Side-chain replacements in a nanobody designed against a hydroxylase domain

The target was the Fe2OG dioxygenase domain of the PKHD-type hydroxylase Tgr7_2199 from Thioalkalivibrio sulfidiphilus.

Target sequence: KLSGAFFARYLPGMQYGAHVDDPVMGPEGGRYRTDVSVTVFIGEPQSYEGGELVVETDFGEQQVKLPAGHAVIYPSSSLHRVSPVTGGERLVAVAWAES

Starting nanobody, numbered sequentially along the chain: QVQLQESGGGLVQAGGSLRLSCTTSGLTSDDVLLSWFRQAPGEEREFVGAIIVAVDDTDYADSVKGRFTISRDNAKNTFYLQMNSLKTEDTAVYYCAAFDFSEYGVLYLPFYWGQGTQVTVSS

Predicted structure:
Amino acid sequence: KLSGAFFARYLPGMQYGAHVDDPVMGPEGGRYRTDVSVTVFIGEPQSYEGGELVVETDFGEQQVKLPAGHAVIYPSSSLHRVSPVTGGERLVAVAWAES
Amino acid sequence: QVQLQESGGGLVQAGGSLRLSCTTSGLTSDDVLLSWFRQAPGEEREFVGAIIVAVDDTDYADSVKGRFTISRDNAKNTFYLQMNSLKTEDTAVYYCAAFDFSEYGVLYLPFYWGQGTQVTVSS
Repeated sequence: KLSGAFFARYLPGMQYGAHVDDPVMGPEGGRYRTDVSVTVFIGEPQSYEGGELVVETDFGEQQVKLPAGHAVIYPSSSLHRVSPVTGGERLVAVAWAES
Repeated sequence: QVQLQESGGGLVQAGGSLRLSCTTSGLTSDDVLLSWFRQAPGEEREFVGAIIVAVDDTDYADSVKGRFTISRDNAKNTFYLQMNSLKTEDTAVYYCAAFDFSEYGVLYLPFYWGQGTQVTVSS
């Protein structure tokens, strides 16, 4: 079940530092669980520079920069970041789901 | 099985309009991203626009904002791309695609893709 979703655009100079996602999101009275994080890649990887999603997994650090039309799904409790975008535009849809 | 099929492509004069349709099957909920992409010969595939169905939110490439609009007819399991004020640089094969957010337990999921429909804009 989808808990929240939006499009995210990263222009050159933008990044997102290492963090975990909030385990419960939304306003008071409308809060929801965020068990799973989803990043859906919309821009082609060769159309922007940098902007790798970096996720810590049980198998080590994984750099994720998928072709348009692919998504990665990972636990919201995983430490992750987005590397600086240095050219082009990184467009993704991000979403959270309850397991 | 999720399947998508585009239709409505063709030849159109610059400045004209065309509506593409994408008929979907196998999508079981509104937890989906429905999208349009295009690819001209010798070019990388380019995002055109998308809708996150559950929240009824859309986004478009800068090159098409204000000219292209996504809409849906849930009774027909169809979503559309209305293309107005067409330019020759809009010539491409247009693909519809879907991502089903409700699929869990798989680290990497691809979109489901249609086979494409040709749009040719003549001057």

All structures and binding effects here were computed predictions, and experiments might show otherwise.

The first candidate carried F111I in the binder's CDR3 loop. Phe111 lay against target Val40, Gly69 and His70 and shared a backbone hydrogen bond with Gly69. In the mutant, predicted binding was diminished, and the starting design remained the incumbent, the best design so far. The candidate could not be placed reliably on the target, so its contacts were unknown. A compact, branched isoleucine probably could not cover the surface that the flat ring had covered.

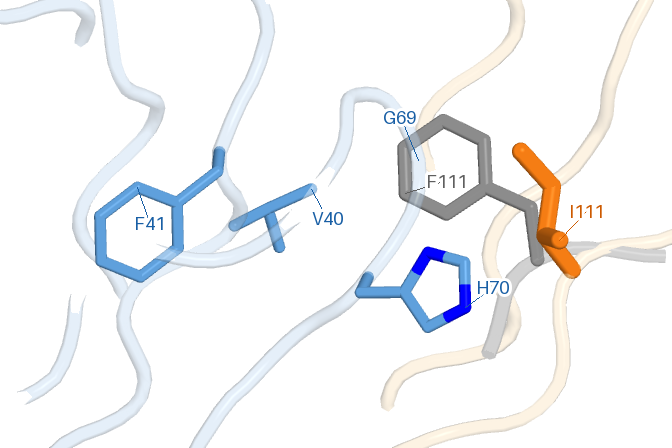
F111I is shown with the old side chain in gray, the new one in orange, and target Val40, Phe41, Gly69 and His70 in blue. Each close-up shows one of several predicted models, with close polar atoms joined by dashes; the text counts only contacts that most of the models share.

The next candidate combined F101L and Y104S in CDR3. Phe101 sat among target Leu2, Val38, Val40 and Ala95, while Tyr104 met target Val36. When the pair was tried, binding dropped, per the model, and neither replacement was kept. No dependable complex emerged. Removing two rings plausibly cost hydrophobic contact, but their contributions could not be separated.

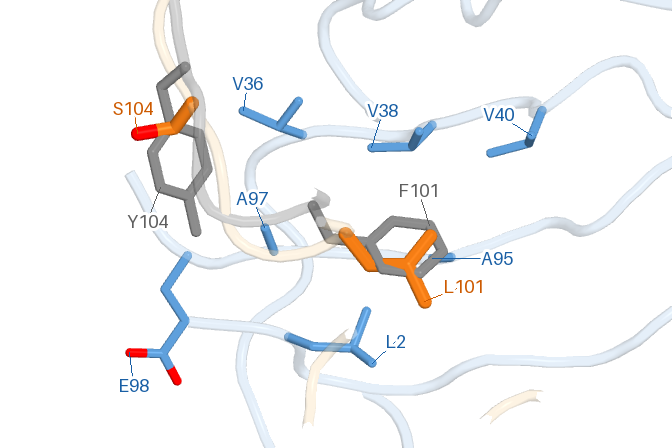
F101L and Y104S are shown with target residues including Leu2, Val36, Val38, Val40 and Ala95.

Another candidate paired F101L with Y108F. Phe101 occupied the hydrophobic patch around target Val38 and Val40, and Tyr108, also in CDR3, rested on target Leu66 and Val72. This variant was predicted to bind worse and was dropped. Its position on the target was again uncertain. The replacement shared with the previous candidate cast suspicion on F101L, although the lost tyrosine hydroxyl could also have mattered.

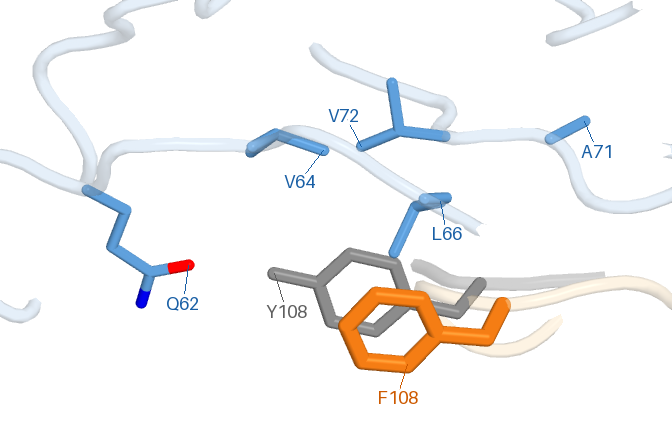
Y108F is shown near target Gln62, Val64, Leu66, Ala71 and Val72.

Y108F then came alone, removing only the hydroxyl from the ring that lay on target Leu66 and Val72. With it installed, the nanobody was predicted to be an equivalent binder, and the incumbent stayed. Phe108 kept both contacts, though binder Phe111 lost touch with target His70. The hydroxyl thus seemed dispensable, which pointed to F101L as the likely liability in the preceding pair.

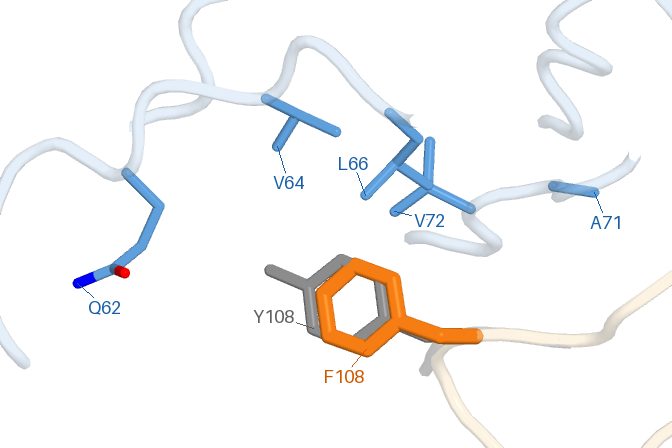
Y108F is shown with target Leu66 and Val72, alongside Gln62, Val64 and Ala71.

L107F and P110K came together in CDR3. Leu107 touched target Val72 and formed a backbone hydrogen bond with target Ile73, whereas Pro110 only grazed target Gly69 and His70. In this mutant, computed binding was preserved, and the incumbent was unchanged. Lys110 settled against target His70, but Phe107 lost the hydrogen bond and merely brushed target Ala71 and Ile73. Binder Arg45 also lost its hydrogen bond to target Ala68, and binder Phe111 its contact with His70. The new lysine contact may have offset some of these losses.

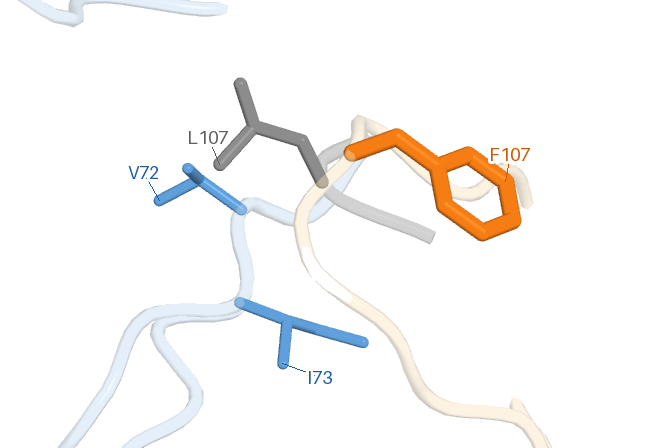
L107F is shown beside target Val72 and Ile73.

The next CDR3 candidate carried V106G and L109I. Val106 had only marginal contact with target Ile73, while Leu109 leaned on that residue and made a backbone hydrogen bond with target Ala71. When these were tried, modelled binding rose, and the candidate became the incumbent. Gly106 and Ile109 made essentially the same contacts as their predecessors, so contacts did not explain the gain. Glycine might have eased a turn in the loop, and beta-branched isoleucine might have favored the extended backbone that paired with the target strand. Neither could be credited alone.

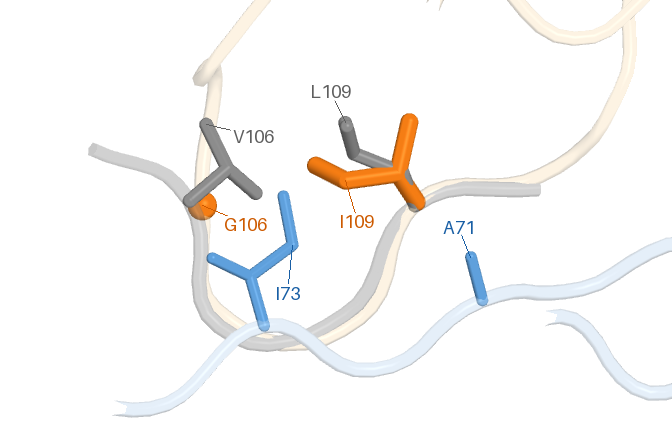
V106G and L109I are shown with target Ala71 and Ile73.

In CDR2, A50Y replaced an alanine whose methyl group met target Phe7. The variant was predicted to bind far worse and was discarded. No trustworthy arrangement of the two proteins was found. Since alanine already reached the target's ring, there was probably too little room for a tyrosine.

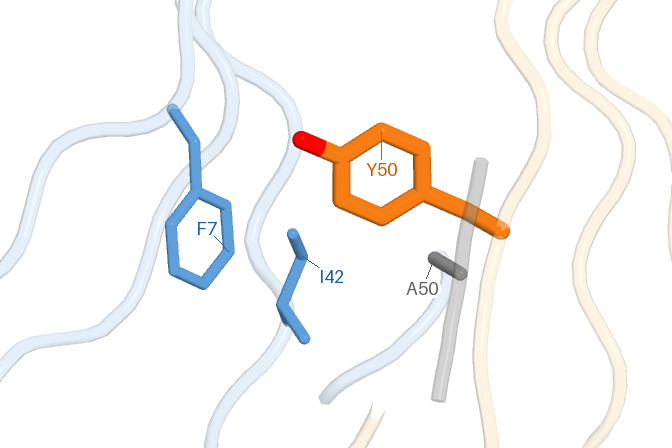
A50Y is shown with target Phe7 and Ile42.

I52M in CDR2 was then combined with the reversion I109L. Ile52 lay along target Ala5, Phe6 and Phe7, and Ile109 touched target Ile73 while hydrogen bonding to the backbone of target Ala71. With both installed, the nanobody was expected to be an inferior binder, so the incumbent stood. Met52 and Leu109 retained those contacts, and only the contact of binder Phe111 with target His70 disappeared. Methionine's flexibility may have carried a cost, or the reversion may have undone part of the earlier gain.

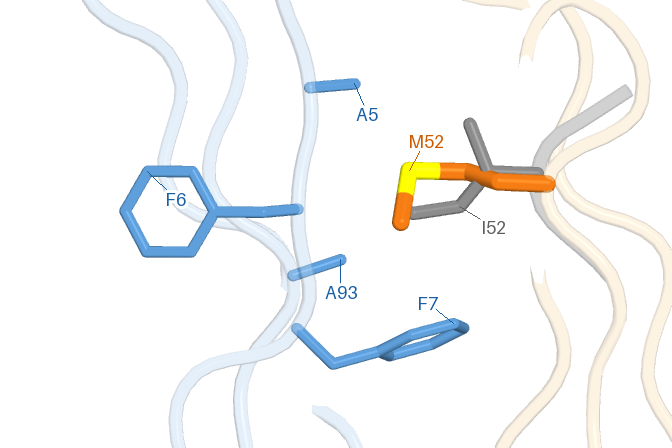
I52M is shown with target Ala5, Phe6, Phe7 and Ala93.

G106A added a methyl group where the binder's glycine scarcely reached target Ile73. The mutant's predicted binding was preserved, and Gly106 stayed. Ala106 was just as peripheral, suggesting that either small residue suited this position and that a backbone shape unique to glycine was not required.

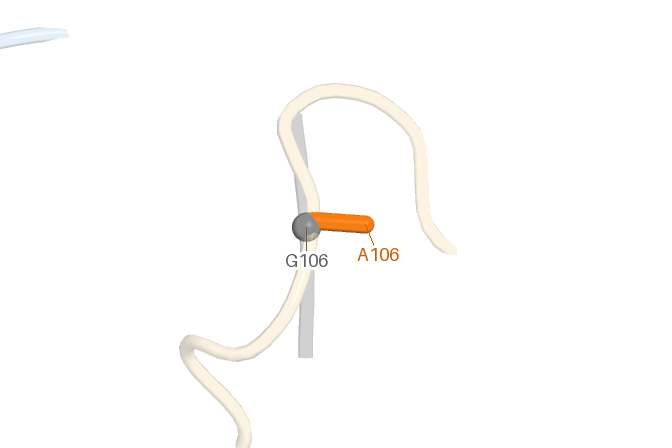
G106A is shown with no target residue near enough to be drawn.

The following candidate joined P110L to F111I. Pro110 skimmed target Gly69 and His70, while Phe111 covered these and target Val40, with a backbone hydrogen bond to Gly69. When the pair was tried, binding fell sharply, per the model, and both were rejected. The complex was too uncertain for contacts to be read. The result agreed with the earlier loss from F111I alone. Removing proline's backbone restraint may have added to the damage, although the two candidates were built on different incumbents.

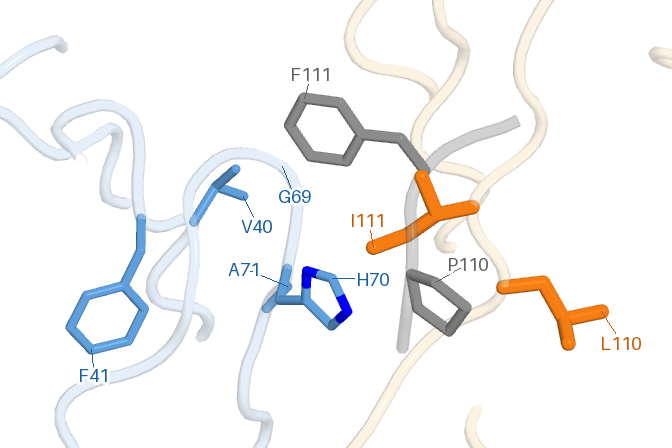
P110L and F111I are shown with target Val40, Phe41, Gly69, His70 and Ala71.

Y108I put a branched aliphatic side chain in place of the ring that rested on target Leu66 and Val72. This variant was a keeper, predicted to bind better, and Y108I joined V106G and L109I in the incumbent. Ile108 still met Leu66 but no longer Val72, and binder Phe37 lost contact with target Ala68, so added contact could not explain the result. Given that phenylalanine had been neutral here, isoleucine's preference for an extended backbone was a plausible reason, since its neighbors on both sides hydrogen bonded to the target strand.

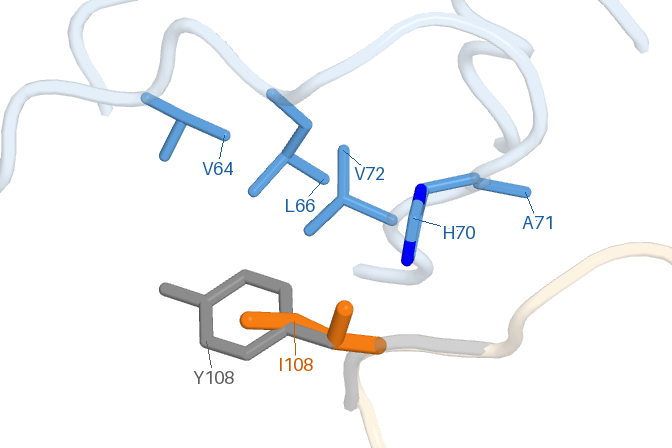
Y108I is shown with target Val64, Leu66, His70, Ala71 and Val72.

A50Y was next made on this new incumbent, where Ala50 still touched target Phe7. With tyrosine installed, the nanobody was predicted to be a far inferior binder, and alanine was retained. Once more no reliable binding geometry emerged. The same result in two backgrounds strengthened the inference that this position had little spare room.

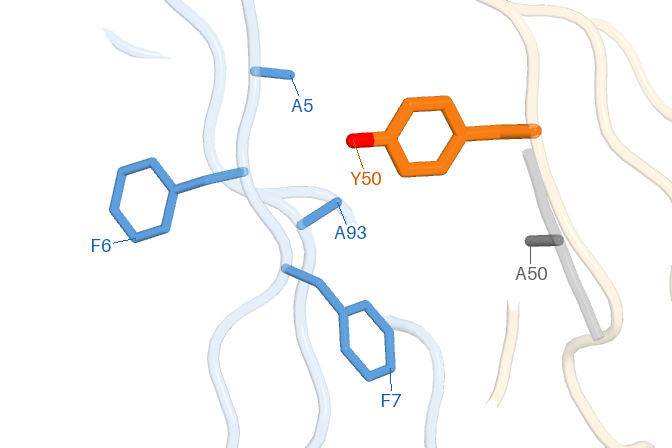
A50Y is shown with target Ala5, Phe6, Phe7 and Ala93.

E103D and Y104R changed adjacent CDR3 residues. Glu103 made only glancing contact with target Ile73, and Tyr104 by this stage lay against that same residue. In the mutant, predicted binding was enhanced, and both replacements passed into the incumbent. Asp103 remained at the fringe of Ile73, Arg104 lightly brushed target Val36, Ile73, Ala97 and Glu98, and binder Phe37 regained target Ala68. A positive charge near Glu98 may have helped, but no salt bridge appeared, and the effect of shortening the acid at position 103 was not isolated.

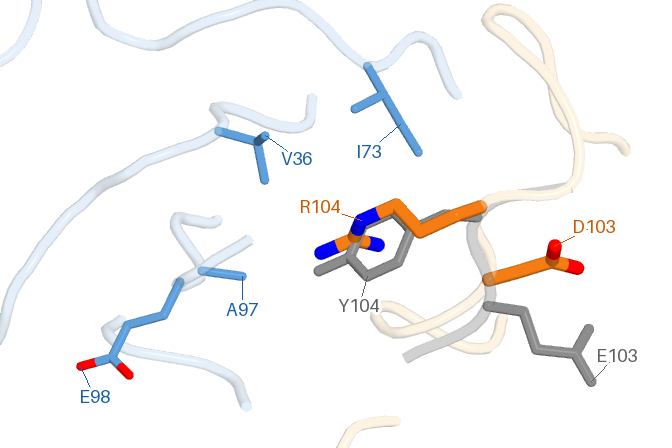
E103D and Y104R are shown with target Val36, Ile73, Ala97 and Glu98.

F99L altered a CDR3 ring that contacted target Val38, Val40 and Ala71. When it was tried, binding held steady, per the model, and Phe99 stayed. Leu99 kept Val40 and Ala71 but lost Val38. Elsewhere, binder Asp31, Arg104 and Ile108 gained contact with target Lys1, Ile73 and His70, respectively, while binder Phe37 and Phe111 parted from target Ala68 and His70. Small adjustments across the interface apparently compensated for the smaller side chain.

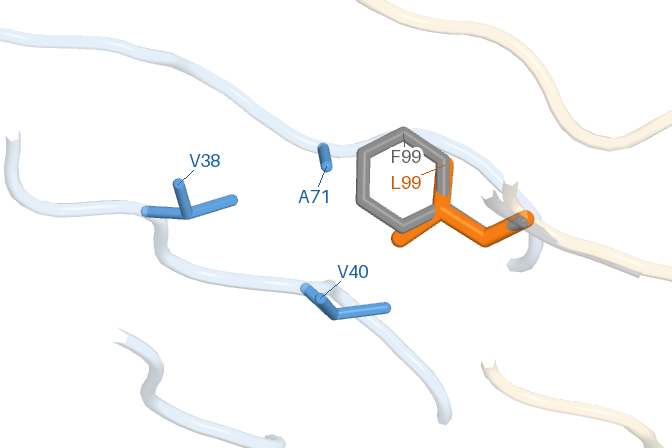
F99L is shown with target Val38, Val40 and Ala71.

D57V replaced a CDR2 aspartate at the very edge of target Phe7. The variant brought neither gain nor loss in predicted binding and was not adopted. Val57 made fuller contact with Phe7, and binder Val55 reached target Ala5, while binder Phe37 lost target Ala68. Extra hydrophobic contact here seemed either to matter little or to be cancelled by the loss elsewhere.

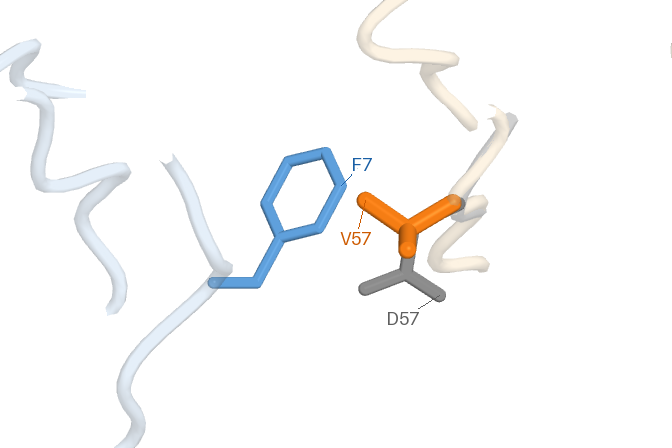
D57V is shown beside target Phe7.

Another candidate combined F99I and L107K. Phe99 lay on target Val38, Val40 and Ala71, and Leu107 held its backbone hydrogen bond with target Ile73. With these installed, the nanobody was computed to be an inferior binder, and the incumbent stood. Lys107 kept the hydrogen bond, but Ile99 retained only Ala71. Binder Arg104 gained target Ile73, while binder Phe37 and Phe111 lost target Ala68 and His70. Because the tolerated Leu99 had still reached Val40, losing that contact was a plausible cause, though the lysine could also have contributed.

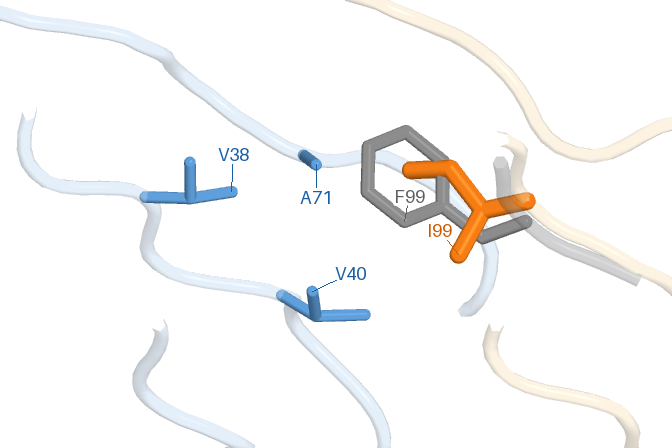
F99I is shown with target Val38, Val40 and Ala71.

The best design overall carried E103D, Y104R, V106G, Y108I and L109I. It was predicted to bind far better than the starting nanobody, and its interface was modelled with confidence.

Final sequence: QVQLQESGGGLVQAGGSLRLSCTTSGLTSDDVLLSWFRQAPGEEREFVGAIIVAVDDTDYADSVKGRFTISRDNAKNTFYLQMNSLKTEDTAVYYCAAFDFSDRGGLIIPFYWGQGTQVTVSS

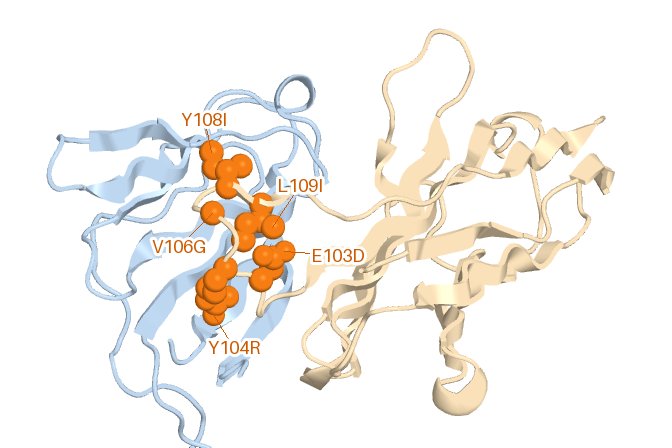
The whole final complex is shown with the target in pale blue, the binder in pale orange, and the side chains that differ from the start as orange spheres.

The predictions favored a binder that covered the target's hydrophobic strands and paired with its backbone. In CDR3, this meant keeping aromatic Phe101 against target Leu2, Val38, Val40 and Ala95, and aromatic Phe111 against target Val40, Gly69 and His70. Binder position 99 accepted phenylalanine or leucine, both of which reached Val40. Binder residues 107, 109 and 111 made backbone hydrogen bonds with target Ile73, Ala71 and Gly69, and the preferred loop had isoleucine at 108, isoleucine at 109 together with a small residue at 106, and the pair Asp103 and Arg104.

Outside CDR3, the favored design surrounded target Phe7 with binder Leu33, a small Ala50, Ile52 and Asp59, the last also forming a salt bridge with target Arg9. Framework Phe47 covered target Ile42 and Leu91, although it, Leu33 and Asp59 were never varied. The predictions argued against a bulky ring at binder position 50 and isoleucine at 111. Less directly, they disfavored leucine at 101 and the pairings of I52M with I109L and F99I with L107K. Added contact alone was a poor guide, since predicted gains also came with contacts that were unchanged or reduced.